Mutational analysis of a nanobody designed against a Medicago GNAT protein

The target was a putative methionine N(alpha)-acetyltransferase of the GNAT family, annotated as NatB, from Medicago truncatula. Its site combined helical surface with neighbouring strands and loops. All structures and effects on binding described here were computed, not measured.

Target sequence: MISPGVVVRDATPVDLFKILVDAVLPDVDTQSLVNGKLLQVATDDLLGIIFGYIVFDVGELKHNGYGHITSLFVNPIFRRKGHATRLVTMAQMDLEKQGAAYISVLVPKTNTDALLFFEKMGYEKEVVKGNNINGNDDANVIMMKKLKGKQMHSAETEGNPKGT

Starting nanobody: QVQLQESGGGLVQSGGSLRLSCAASRNSSRLDAFGWYRQAPGNQRELVASIVLDEFINYVDSVKGRFTISRDIAENTVYLQMNSLNPEDTAVYYCKGVGLRGKRILAYWGKGTQVTVSS

Residues were numbered sequentially along each chain, without an antibody scheme. Each round mutated the incumbent, the best nanobody so far.

In the first round, p.Val98Ala in CDR3 was predicted to be detrimental to binding. Valine had rested against target Leu16, Leu20 and Val21, whereas alanine reached only Leu16, probably leaving this hydrophobic patch underfilled.

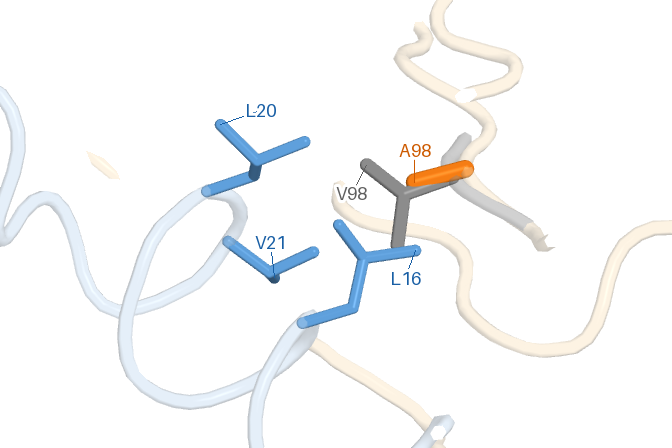
The p.Val98Ala site with target Leu16, Leu20 and Val21, showing the old side chain in gray, the new in orange and target residues in blue. In every panel, a dashed line is a polar contact in that particular model; only those that persist from model to model count as bonds in the text.

Owing to p.Ser50Phe in CDR2, the modelled complex weakened. The ring kept serine's contact with target Phe17 and added Val21, but hydrogen bonds from binder Tyr37 and Lys96 to the backbone of target Val21 and Leu20, respectively, disappeared. Its bulk may have held the partners apart.

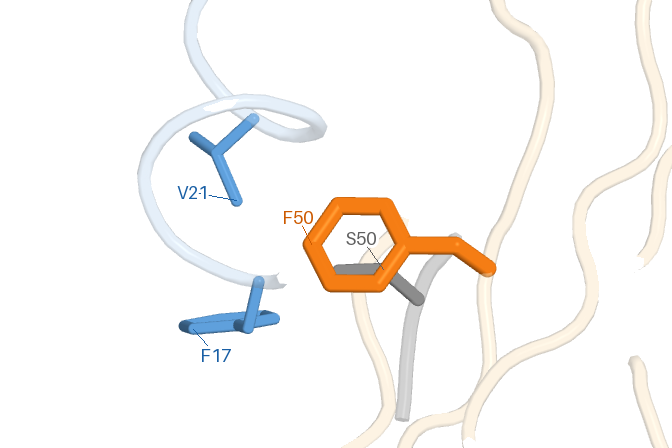
The p.Ser50Phe site with target Phe17 and Val21.

Following p.Phe34Ala in CDR1 with p.Gly99Ala and p.Ile105Val in CDR3, the predicted complex was about equally stable. Both alanines, like their predecessors, only grazed the target. Val105 exchanged side-chain contacts with target Lys37 and Val55 for one with Leu16, while preserving backbone hydrogen bonds to Gly36 and Lys37. The starting design remained the incumbent.

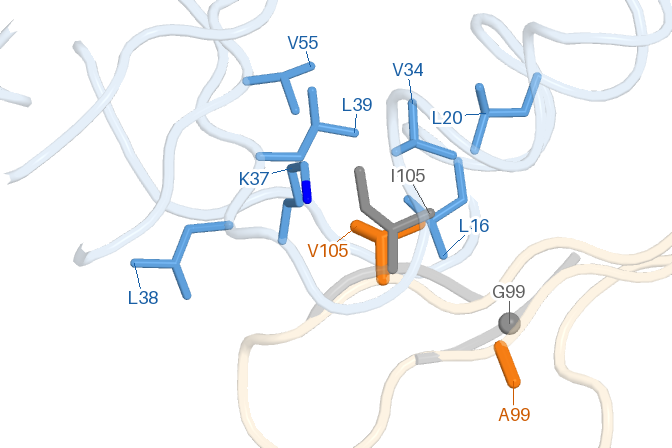
The p.Ile105Val and p.Gly99Ala sites with target residues including Leu16, Val34 and Leu39.

For binding, p.Phe34Gly was predicted to be detrimental. A marginal contact with target Val21 vanished, the nanobody shifted, and binder Ala33 and Ser50 left target Phe17. Since alanine had been tolerated in combination, glycine's flexibility was a likelier cause than loss of the ring.

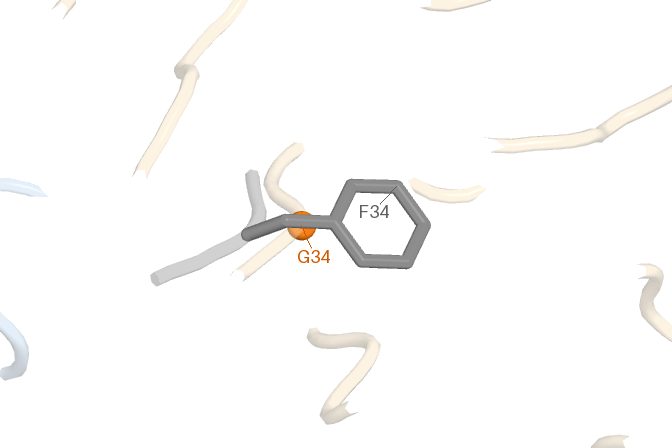
The p.Phe34Gly site, with no target residue near enough to be drawn.

With p.Gly99Gln, the computed complex weakened greatly. Glycine had only brushed target Leu16, and the mutant yielded no reliable binding arrangement. This part of CDR3 possibly had room for a methyl group but little more.

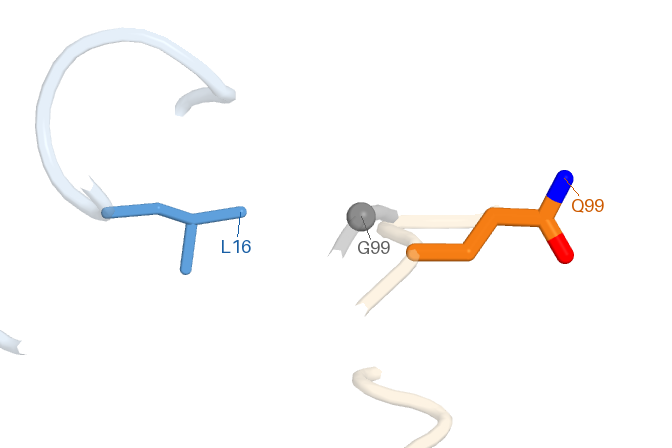
The p.Gly99Gln site with target Leu16.

After p.Ile105Leu, the predicted complex was less stable. Leucine retained the backbone bonds and contacts with target Val34 and Leu39, but no longer leaned on Lys37 or Val55, and the nanobody moved. Isoleucine and valine both branch at the beta carbon, which may have suited this strand-like pairing better.

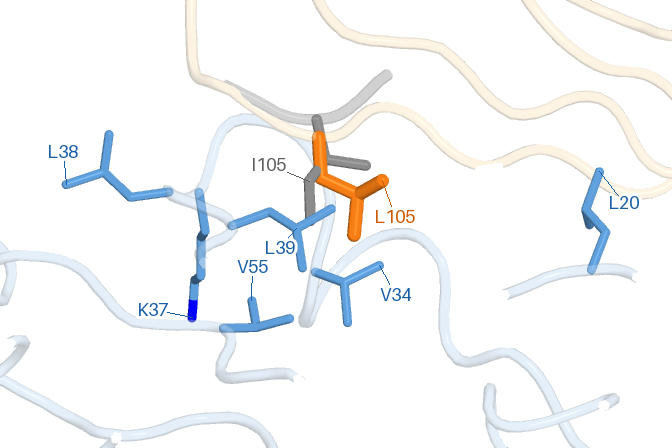
The p.Ile105Leu site with target residues including Val34, Lys37, Leu39 and Val55.

At the same position, p.Ile105Tyr was predicted to be highly detrimental. No dependable placement of the nanobody emerged, suggesting that the hydrophobic space that held isoleucine, between target Val34 and Leu39, could not accept an aromatic ring.

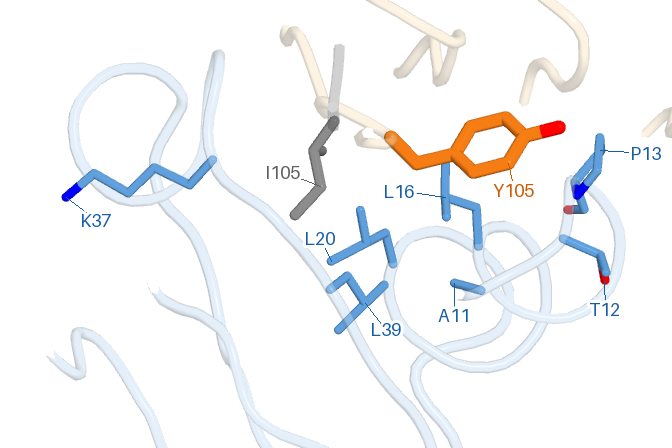
The p.Ile105Tyr variant laid onto the earlier pose, with target residues including Leu16, Leu20, Lys37 and Leu39.

Under p.Leu100Arg in CDR3, the modelled complex stayed about as strong as before. Leucine had lain against target Thr12, Pro13 and Leu16. Arginine kept only Leu16 but hydrogen-bonded to the Ala11 backbone, apparently an even trade. The mutation was not retained.

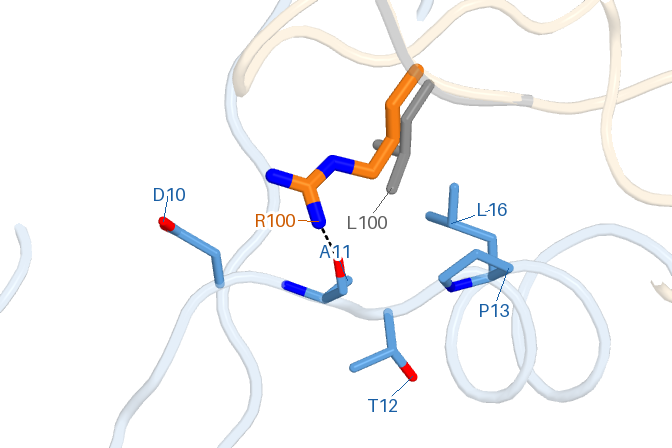
The p.Leu100Arg site with target residues including Ala11, Thr12, Pro13 and Leu16.

Following p.Ala107His in CDR3, the predicted complex was less stable. Histidine preserved the backbone hydrogen bond to target Asn35 and added contact with Leu20, yet binder Tyr37 lost its bond to target Val21. The rigid ring may have disturbed the fit along that helix.

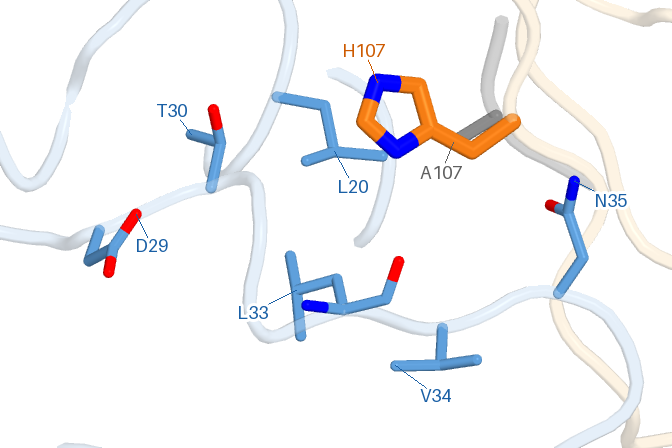
The p.Ala107His site with target residues including Leu20, Val34 and Asn35.

Together, p.Leu53Tyr in CDR2, p.Gly99Trp and p.Ile105Val were predicted to be highly detrimental. Tyr53 pressed on target Pro13, which leucine had only skimmed, Trp99 scarcely met Leu16, and Val105 kept its backbone bonds but packed only against Leu39. The nanobody shifted, breaking the hydrogen bonds from its Tyr37 and Lys96. Earlier rounds made tryptophan a plausible cause, although it was not isolated.

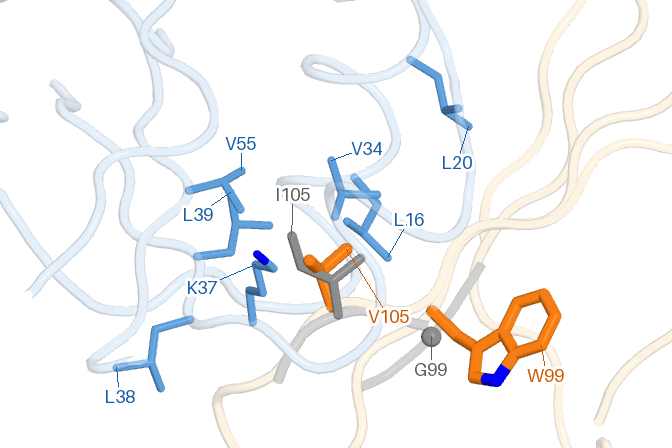
The p.Ile105Val and p.Gly99Trp sites with target residues including Leu16, Val34 and Leu39.

Owing to p.Lys103Arg in CDR3, the modelled complex strengthened. Lysine had formed a salt bridge with target Asp10; arginine bridged both Asp10 and Asp94 and lay against Leu38. Its broad guanidinium group probably suited the paired carboxylates, outweighing the contacts that binder Arg104 lost with target Leu38 and Asp57. This mutant became the incumbent.

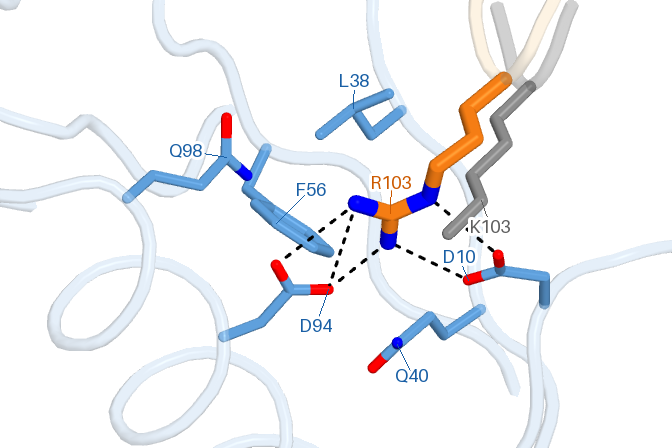
The p.Lys103Arg site with target residues including Asp10, Leu38 and Asp94.

After p.Ala33Val in CDR1, the predicted complex was far less stable than the new incumbent's. Alanine had lightly touched target Phe17, whereas valine met Leu20 in a shifted arrangement lacking the hydrogen bonds from binder Tyr37 and Lys96. The branched side chain seemed too large for a close approach.

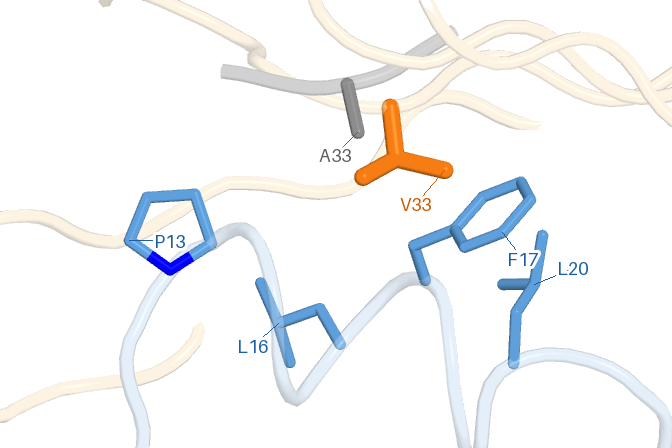
The p.Ala33Val site with target Pro13, Leu16, Phe17 and Leu20.

In combination, p.Val52Ala in CDR2, p.Ile105Val and p.Ala107Gln were predicted to benefit binding. Ala52 gave up target Val14 but kept Phe17, Val105 shed only its packing against Lys37, and Gln107 added contact with Val34 while still bonding to Asn35. Elsewhere, binder Phe56 reached target Phe17, and binder Leu47 and Asn58 engaged target Asp22. CDR2 may have settled closer, but no single mutation could be credited. All three joined Arg103 in the incumbent.

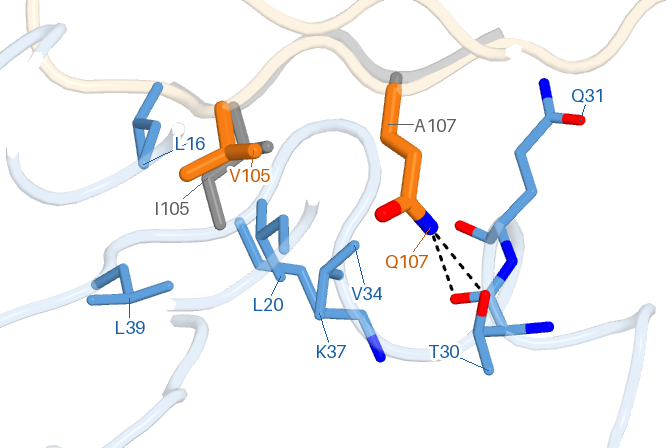
The p.Ile105Val and p.Ala107Gln sites with target residues including Leu16, Val34 and Leu39.

With p.Ile57Thr and p.Asn58Tyr in CDR2 and p.Leu106Tyr in CDR3, the computed complex weakened. Thr57 approached target Phe17, and Tyr106 lay against Asn35 and Gly36, where the original residues had made little or no contact. Tyr58 traded a hydrogen bond to target Asp22 for packing on Phe17, and binder Tyr37 lost its bond to target Val21. These polar losses perhaps outweighed the new packing, though the individual effects were unresolved.

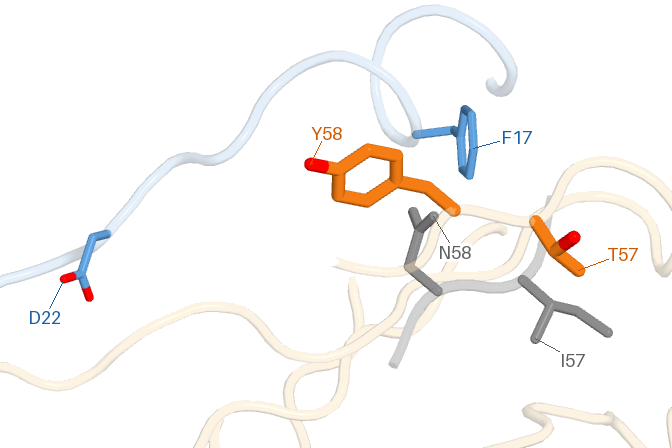
The p.Asn58Tyr and p.Ile57Thr sites with target Phe17 and Asp22.

Following p.Ala33Val on this incumbent, the predicted complex was less stable. Valine extended alanine's contact with target Phe17 to Leu16 and Leu20, but hydrogen bonds from binder Tyr37 and Asn58 were lost, again suggesting crowding.

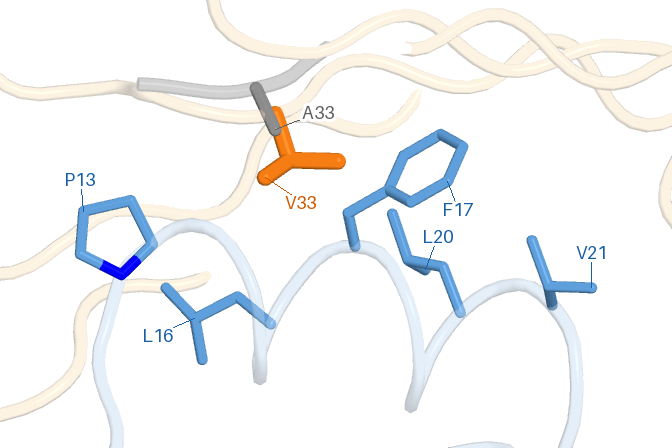
The p.Ala33Val site with target Pro13, Leu16, Phe17, Leu20 and Val21.

The best design thus carried p.Val52Ala, p.Lys103Arg, p.Ile105Val and p.Ala107Gln. Its interface was modelled with confidence, and its predicted binding far exceeded that of the starting nanobody.

Final nanobody: QVQLQESGGGLVQSGGSLRLSCAASRNSSRLDAFGWYRQAPGNQRELVASIALDEFINYVDSVKGRFTISRDIAENTVYLQMNSLNPEDTAVYYCKGVGLRGRRVLQYWGKGTQVTVSS

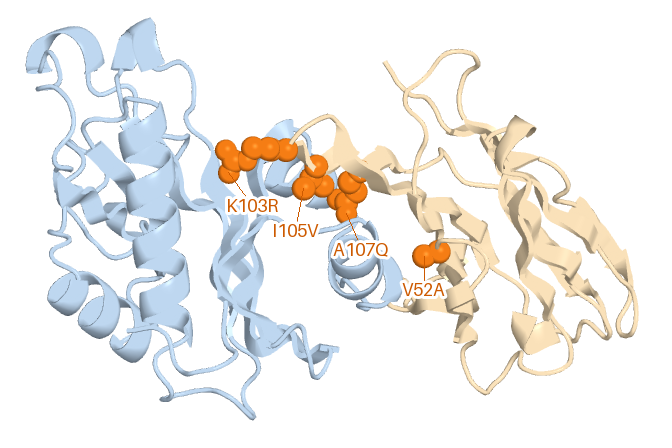
The whole final complex, with the target in pale blue, the binder in pale orange and side chains differing from the start as orange spheres.

Overall, the predictions favored a close fit against the target helix bearing Leu16, Phe17, Leu20 and Val21, with valine at binder position 98 and small residues at 33 and 50. They favored a beta-branched aliphatic residue at binder position 105, paired with the backbone of target Gly36 and Lys37, and arginine at 103 to engage target Asp10 and Asp94. Ala52 and Gln107 were supported only in combination, and position 100 accepted leucine or arginine. The predictions disfavored glycine at binder position 34, large residues at 99, leucine or tyrosine at 105, and histidine at 107. Added packing repeatedly failed to compensate when hydrogen bonds from binder Tyr37, Lys96 or Asn58 to the target helix were lost.